# Engineering a minibinder against a Novosphingobium PRC-barrel protein

The target was a PRC-barrel domain-containing protein from Novosphingobium sp., represented by this sequence: MKFFKLAAAASVAIMSTAMAAQAEDAVNLAVGTTVFGPQGGEVGTIEQVVDGNIVVNTGTNSAPLPAASFVQGEKGPMIGFTQAQLNEAIEAAKAQANAALASALVSGAALRSIDGVALGTVGEIEGDNVTVNLDTGPIVLPKSQFATDADGLIVRFTAEQLRAALSQAAG

The starting design was a helical minibinder of 63 residues: NELYEEIMELLRRIIEKNGDEKMKEAFEAFMEAIRKRYENGDDDDDEEFWMYVYSILKSILDS

In silico complex, binder last:
Amino acid sequence: MKFFKLAAAASVAIMSTAMAAQAEDAVNLAVGTTVFGPQGGEVGTIEQVVDGNIVVNTGTNSAPLPAASFVQGEKGPMIGFTQAQLNEAIEAAKAQANAALASALVSGAALRSIDGVALGTVGEIEGDNVTVNLDTGPIVLPKSQFATDADGLIVRFTAEQLRAALSQAAG
Amino acid sequence: NELYEEIMELLRRIIEKNGDEKMKEAFEAFMEAIRKRYENGDDDDDEEFWMYVYSILKSILDS
Repeated sequence: MKFFKLAAAASVAIMSTAMAAQAEDAVNLAVGTTVFGPQGGEVGTIEQVVDGNIVVNTGTNSAPLPAASFVQGEKGPMIGFTQAQLNEAIEAAKAQANAALASALVSGAALRSIDGVALGTVGEIEGDNVTVNLDTGPIVLPKSQFATDADGLIVRFTAEQLRAALSQAAG
Repeated sequence: NELYEEIMELLRRIIEKNGDEKMKEAFEAFMEAIRKRYENGDDDDDEEFWMYVYSILKSILDS
């Protein structure tokens, strides 16, 4: 029993070494990095990193992908999609969203903020200019500020953002 | 949500049929990321995002 005290020092070193052994397949997701598909073809380049999403630019489109969906391939970061599949999906989603918006963005439609607060109704629509009848009076927003969610028509502002912008304009 | 359930079913089928361990790992990570986004009920999730995800997965299975 006289020599068991020497084992304690070795145990500490082993635990330190084991904790240093981290995952070796880190994925480089820096802006400008080329992304590859399942057969090694180029999908696009990383344009932006935002809140755990990676914006990939395919040359014709850009769209976010969760950072967790990337793995390290031989040529660099790899995803399970080809460039063509990604482009087709982006274009299909835009077409669906445009159709949904065209159906929802009509005079008299109820309008909510992106955070779900009822804001008022849509007034006149003239080309790209959409009048919104707020409790505080009418304002004009471009069509690009509108979208749909599961409950209908929204603007791409929180109620606070919109109120703050109107307060500054009123001066 | 019907579209979310279809997305998850498409992901399960892709993962089941994939023979490449790296690709299976990537799709499992994607599936978890999608599940977390759905469960958080984020107000900025709109129909365009979910249709985008559906279209990608459908394209993979159709290829």

The site was largely nonpolar. The binder's second helix lay across target Pro66, Ala68, Ser69 and the stretch from Met78 to Phe81. Its third helix met target Ala63, Pro64 and a helix bearing Leu86, Ala89, Ile90 and Gln96.

Every structure and effect described here was computed rather than measured, with predicted complexes judged at their interface. Each candidate was made by mutating the incumbent, the best binder so far, and was compared with it.

## The second helix and the outer contacts

The first candidate changed Met23 to His, Phe27 to Pro and Phe30 to Leu. Met23 had rested on target Met78 and Ile79, Phe27 on target Gly80 and Phe81, and Phe30 on target Pro66 and Ser69. The variant behaved as a severely compromised binder in the prediction, with no reliable placement on the target. Proline may have disrupted the helix, but three contacts had changed at once.

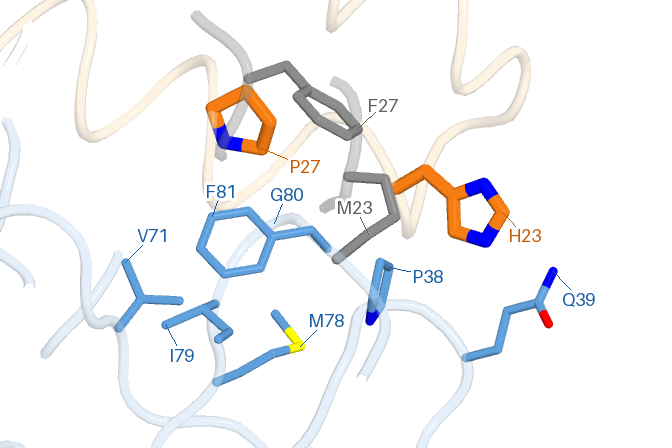
Met23 to His and Phe27 to Pro near target Met78 to Phe81, with old side chains gray, new ones orange and target residues blue. Here and below, any dashes link polar atoms that lie close in one sampled model; some don't hold up in repeat predictions, and the text doesn't count them.

The next candidate combined Phe27 to Tyr, Glu47 to Gln and Glu48 to Val. Phe27 lay against target Gly80 and Phe81, Glu47 had no steady partner, and Glu48 grazed target Ala93, Lys94 and Ala97. With these mutations, the binder was predicted to hold the target less firmly. Its position became uncertain, leaving no contacts to explain the loss.

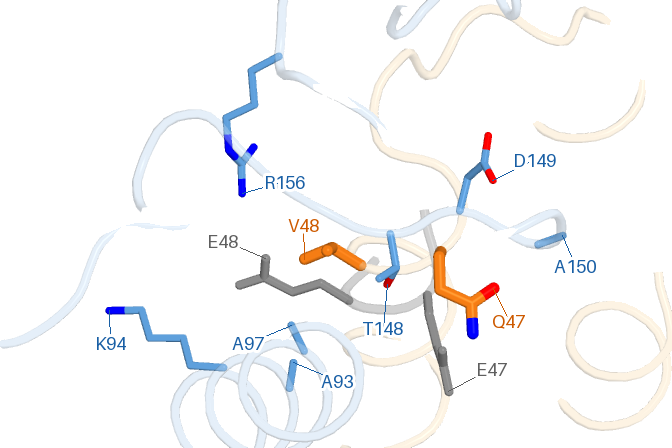
Glu48 to Val and Glu47 to Gln near target Ala93, Lys94, Ala97 and Thr148.

Phe30 to Leu was then joined by Asp43 to Glu and Glu48 to Gln. Phe30 covered target Pro66 and Ser69, Asp43 sat in a loop without a regular contact, and Glu48 touched the target helix lightly. The target was expected to find this candidate a much looser partner, and no dependable complex emerged. Leucine may have been a poor substitute for a flat ring against proline, though it was never tested alone.

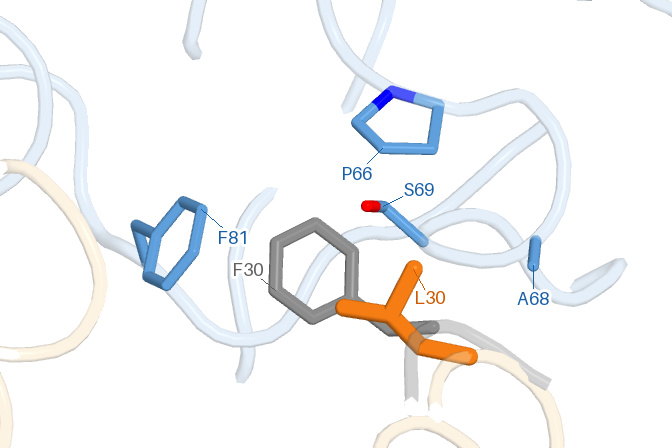
Phe30 to Leu beside target Pro66, Ala68, Ser69 and Phe81.

Another candidate carried Glu48 to Asp, Ser55 to Asp and Ser63 to Gly. Ser55 had packed against target Ala89, while Glu48 skimmed the same helix and Ser63 brushed target Gln85. It was modelled as a greatly weakened binder with no trustworthy orientation. A charge pressed against alanine could have been costly, although the mutations could not be separated.

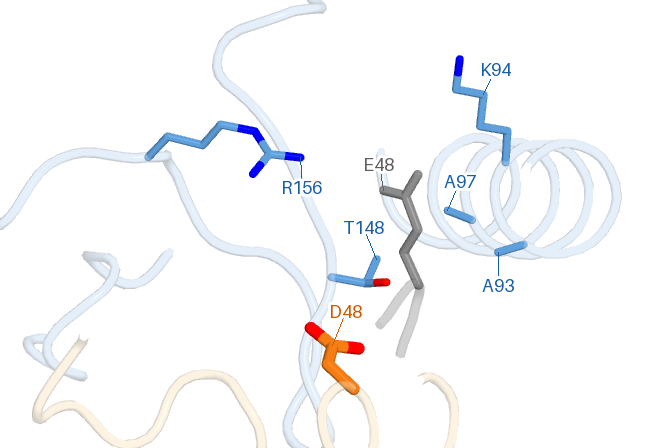
Glu48 to Asp near target Ala93, Lys94 and Arg156, with the variant superimposed on the earlier pose.

Met23 to Ser, made alone, altered the side chain covering target Met78 and Ile79. The binder's predicted hold weakened, and its placement was no longer secure. Serine was probably too short and polar to cover this hydrophobic patch. The starting design remained the incumbent.

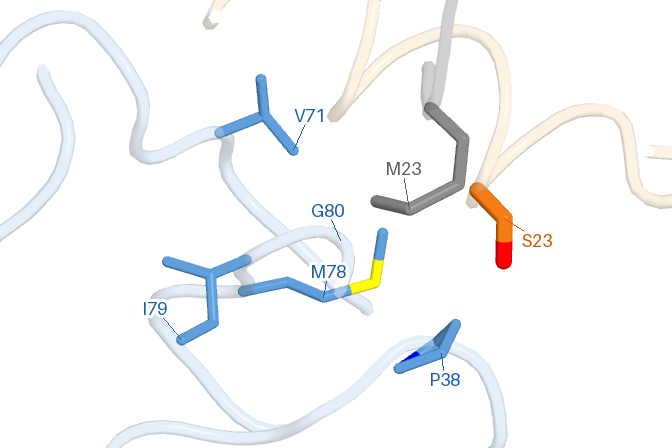
Met23 to Ser beside target Val71, Met78, Ile79 and Gly80.

## The third helix and its neighbors

Tyr52 to Phe removed a single hydroxyl group. The tyrosine had nestled among target Ala63, Leu86, Ala89 and Ile90 and formed a hydrogen bond to the backbone of target Pro64. The target was predicted to find this variant a tighter partner. Phenylalanine gave up the hydrogen bond but kept the packing and added target Leu65. Burying a hydroxyl strips it of water, and here the bond apparently had not repaid that cost. This candidate became the incumbent.

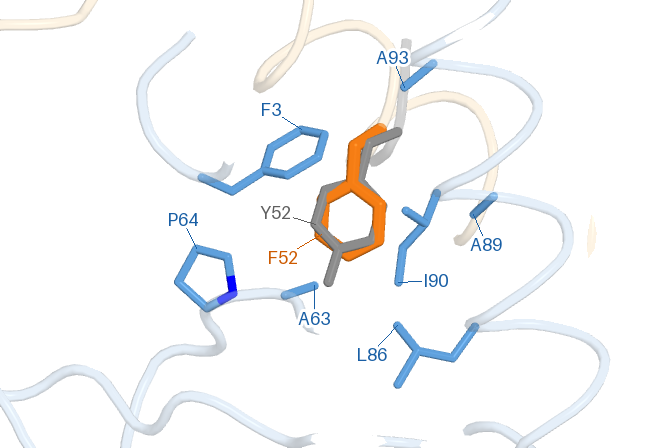
Tyr52 to Phe among target Ala63, Pro64, Leu86, Ala89 and Ile90.

On that background came Phe27 to Lys, Asp46 to Ile and Ser55 to Phe. Phe27 touched target Gly80, Asp46 had no steady partner, and Ser55 met target Ala89. The variant behaved computationally as a poorer binder. Lys27 stayed on target Gly80, Ile46 reached target Ile114, and Phe55 spread over target Ala89, Ala92, Ala93 and Gln96. The whole binder shifted, however, and among other changes Phe30 left target Pro66. The new contacts may have come at the expense of the overall fit.

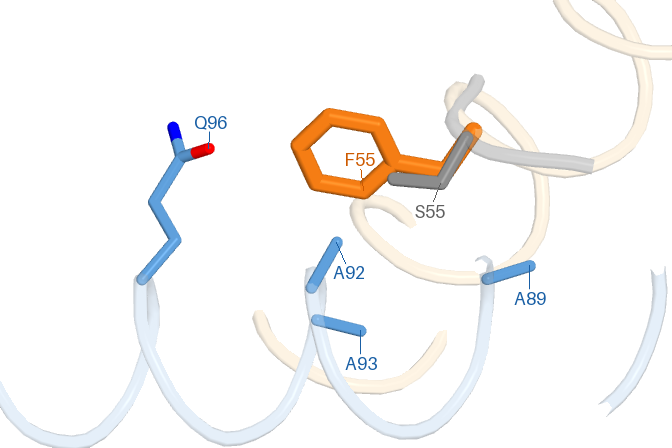
Ser55 to Phe against target Ala89, Ala92, Ala93 and Gln96.

The following candidate combined Phe30 to Val, Asp46 to Trp and Phe52 to Met. Phe30 lay on target Pro66 and Ser69, Asp46 was unengaged, and Phe52 filled the pocket around target Leu65 and Ile90. With these mutations, the binder held the target far less firmly in the model and lacked a credible pose. Losing both rings was a plausible cause, but no single mutation could be blamed.

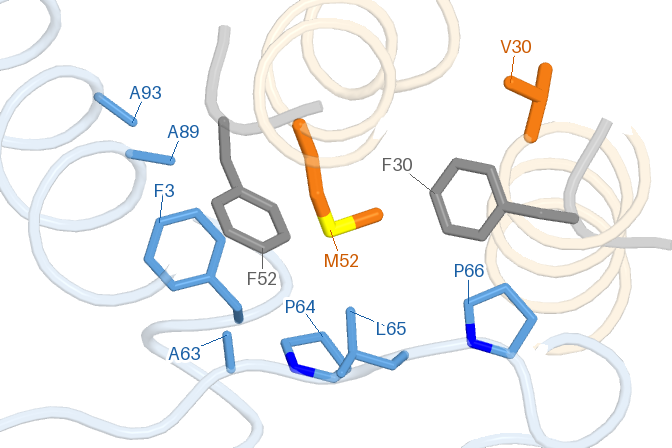
Phe52 to Met and Phe30 to Val near target Ala63 to Pro66, with the variant superimposed on the earlier pose.

Ser59 to Ile enlarged a residue that only skirted target Gln85 and Glu88. The target was expected to find it an essentially unchanged partner. Isoleucine packed against both residues and target Ala89, but binder Ile56 lost touch with target Leu86, and binder Lys22 lost a salt bridge to target Asp25. Gains and losses may have cancelled, and the incumbent was kept.

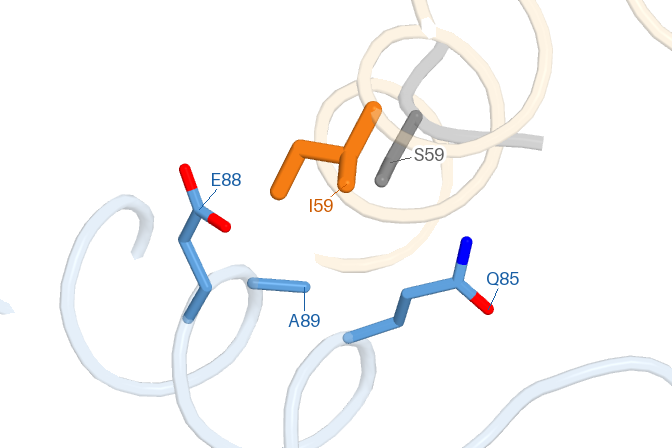
Ser59 to Ile beside target Gln85, Glu88 and Ala89.

Ile56 to Gly removed a side chain seated among target Phe81, Gln85, Leu86 and Ala89. This variant was predicted to be a badly impaired binder and could not be placed with confidence. Glycine probably left a hydrophobic cavity, and its flexibility may also have loosened the helix.

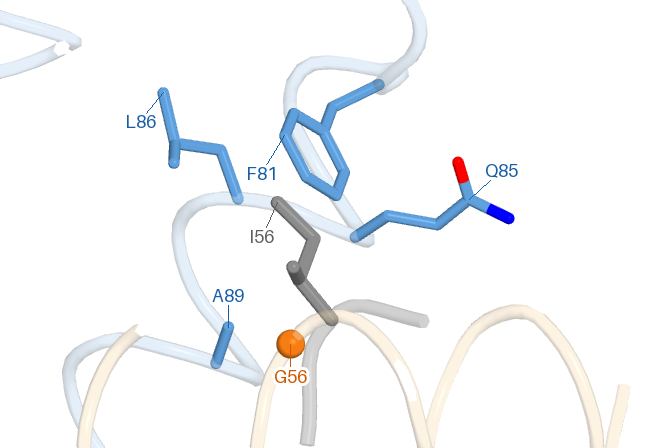
Ile56 to Gly among target Phe81, Gln85, Leu86 and Ala89.

Phe52 to Val returned to the pocket lined by target Ala63, Leu65, Leu86, Ala89 and Ile90. The binder's computed grip was much weaker, with no well-defined arrangement on the target. Since both tyrosine and phenylalanine had been accommodated, the pocket seemed to need the reach of a ring as well as nonpolar character.

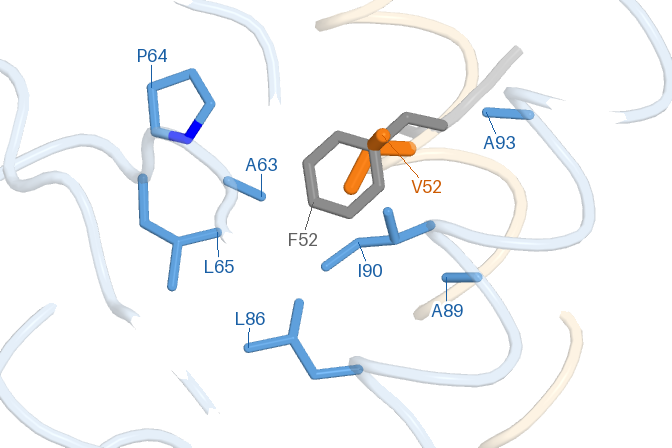
Phe52 to Val in the pocket formed by target Ala63, Leu65, Leu86 and Ile90.

## The margins of the interface

Glu48 to Met replaced an acidic residue that, in the incumbent, lay along target Ala93, Lys94 and Ala97. The target was predicted to find this candidate a looser partner. Methionine retained only a glancing contact with target Ala93. Glutamate may have suited the spot because its carbon chain could rest on the alanines while its charge complemented the lysine.

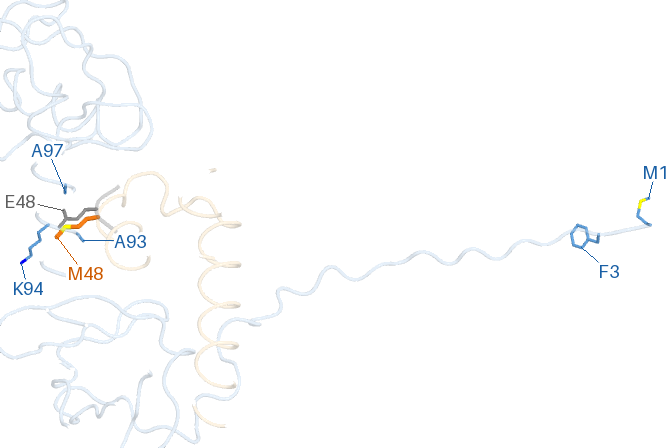
Glu48 to Met near target Ala93, Lys94 and Ala97.

Glu25 to Arg reversed a binder charge that sat close to target Glu24. The variant behaved as an improved binder in the prediction. Arginine found no steady partner, so the likely benefit was relief of repulsion between two acids. Elsewhere, binder Ser59 gained a backbone hydrogen bond to target Gln85. Binder Lys22 lost its salt bridge to target Asp25, which suggested that this bridge was dispensable. The candidate became the incumbent, carrying Arg25 and Phe52.

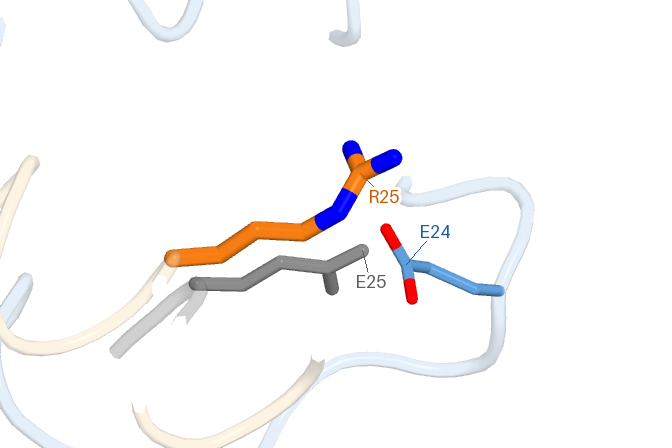
Glu25 to Arg near target Glu24.

Next came Asn1 to Leu, Ala33 to Ile and Lys36 to Arg. Of the original residues, only Ala33 had a steady contact, with target Pro66. With these mutations, the binder was expected to hold the target less firmly. Leu1 remained unengaged, Ile33 still met target Pro66, and Arg36 reached target Val12. The contacts did not account for the decline.

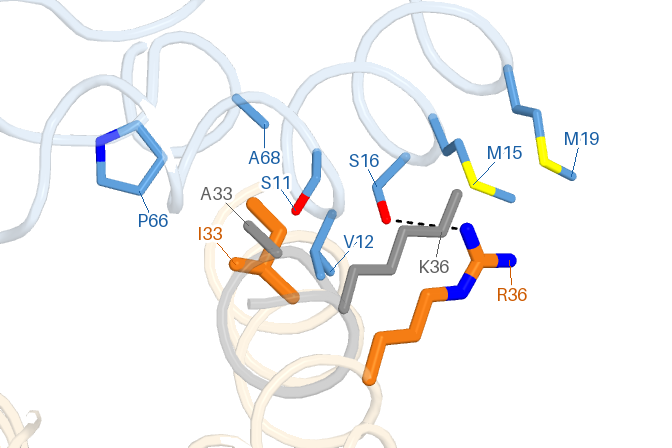
Ala33 to Ile and Lys36 to Arg near target Val12, Met15 and Pro66.

Another candidate combined Glu47 to Tyr, Ser59 to Ile and Ile60 to Val. In the incumbent, Glu47 shared a hydrogen bond between backbones with target Thr148, Ser59 bonded to target Gln85, and Ile60 rested on target Phe81. The target found this variant a tighter partner in the model, and it became the incumbent.

Tyr47 kept the backbone bond and laid its ring on target Gln96, Ala97 and Ala100. Ile59 covered target Gln85, Glu88 and Ala89, while Val60 stayed on target Phe81, now joined by binder Phe27 and Phe30. Broader coverage of the target helix probably helped. Ile59 alone had been neutral on an earlier background, but the gain here could not be assigned to any one mutation.

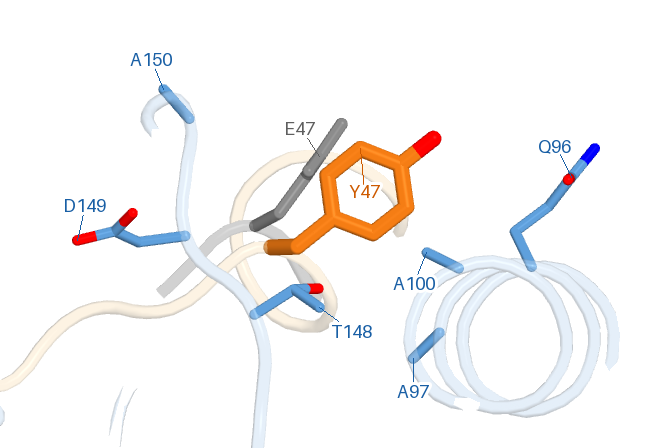
Glu47 to Tyr beside target Gln96, Ala97, Ala100 and Thr148.

Ser55 to Gln lengthened the small residue facing target Ala89. The variant was computed to be a weaker binder. Glutamine added packing on target Ala92 and Ala93 and a hydrogen bond to target Gln96, but binder Tyr47 lost its contact with that same residue. Binder Glu48 also displaced binder Asp46 as the salt-bridge partner of target Arg156. The longer side chain may have disturbed a fit that was already close.

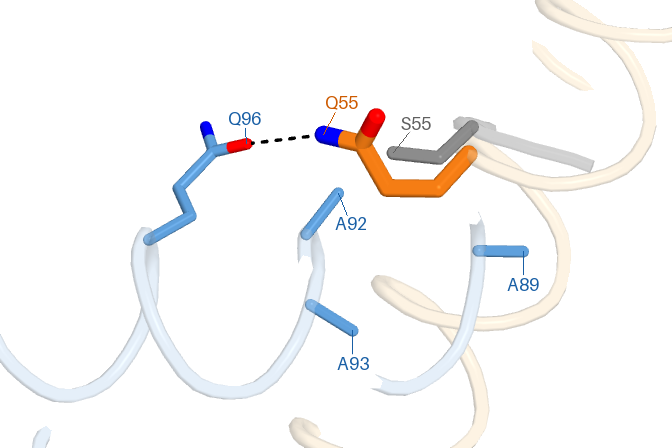
Ser55 to Gln against target Ala89, Ala92, Ala93 and Gln96.

## The complex as a whole

The best design carried Glu25 to Arg, Glu47 to Tyr, Tyr52 to Phe, Ser59 to Ile and Ile60 to Val. It was predicted to bind far better than the starting design, with a confidently modelled interface.

Its sequence was: NELYEEIMELLRRIIEKNGDEKMKRAFEAFMEAIRKRYENGDDDDDYEFWMFVYSILKIVLDS

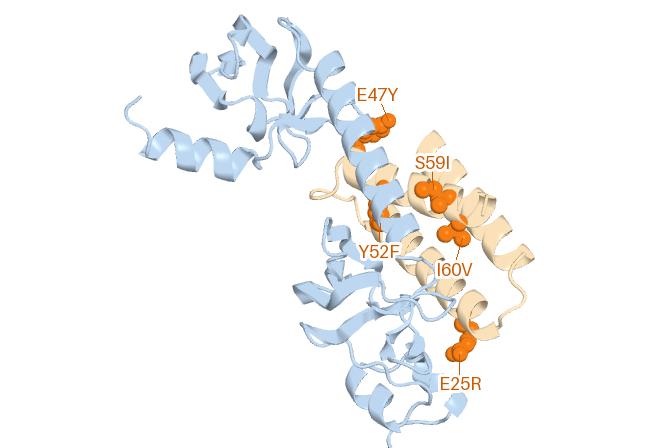
The final complex, with the target pale blue, the binder pale orange and side chains that differ from the start shown as orange spheres.

The predictions favored a hydrophobic center: phenylalanine at binder position 52 in the pocket around target Leu65 and Ile90, a substantial nonpolar residue at 56 against target Phe81 and Leu86, and methionine at 23 over target Met78 and Ile79. Phe27 and Phe30 of the binder appeared worth retaining, although they were changed only in combinations.

Around this center, the models preferred glutamate at binder position 48 beside target Lys94, a small residue at 55, and arginine over an acid at 25 near target Glu24. Binder Tyr47, Ile59 and Val60 were favored as a set. The predictions argued against shrinking the hydrophobic anchors, burying a hydroxyl at 52, and adding bulk that gained local contacts while unsettling the neighboring ones.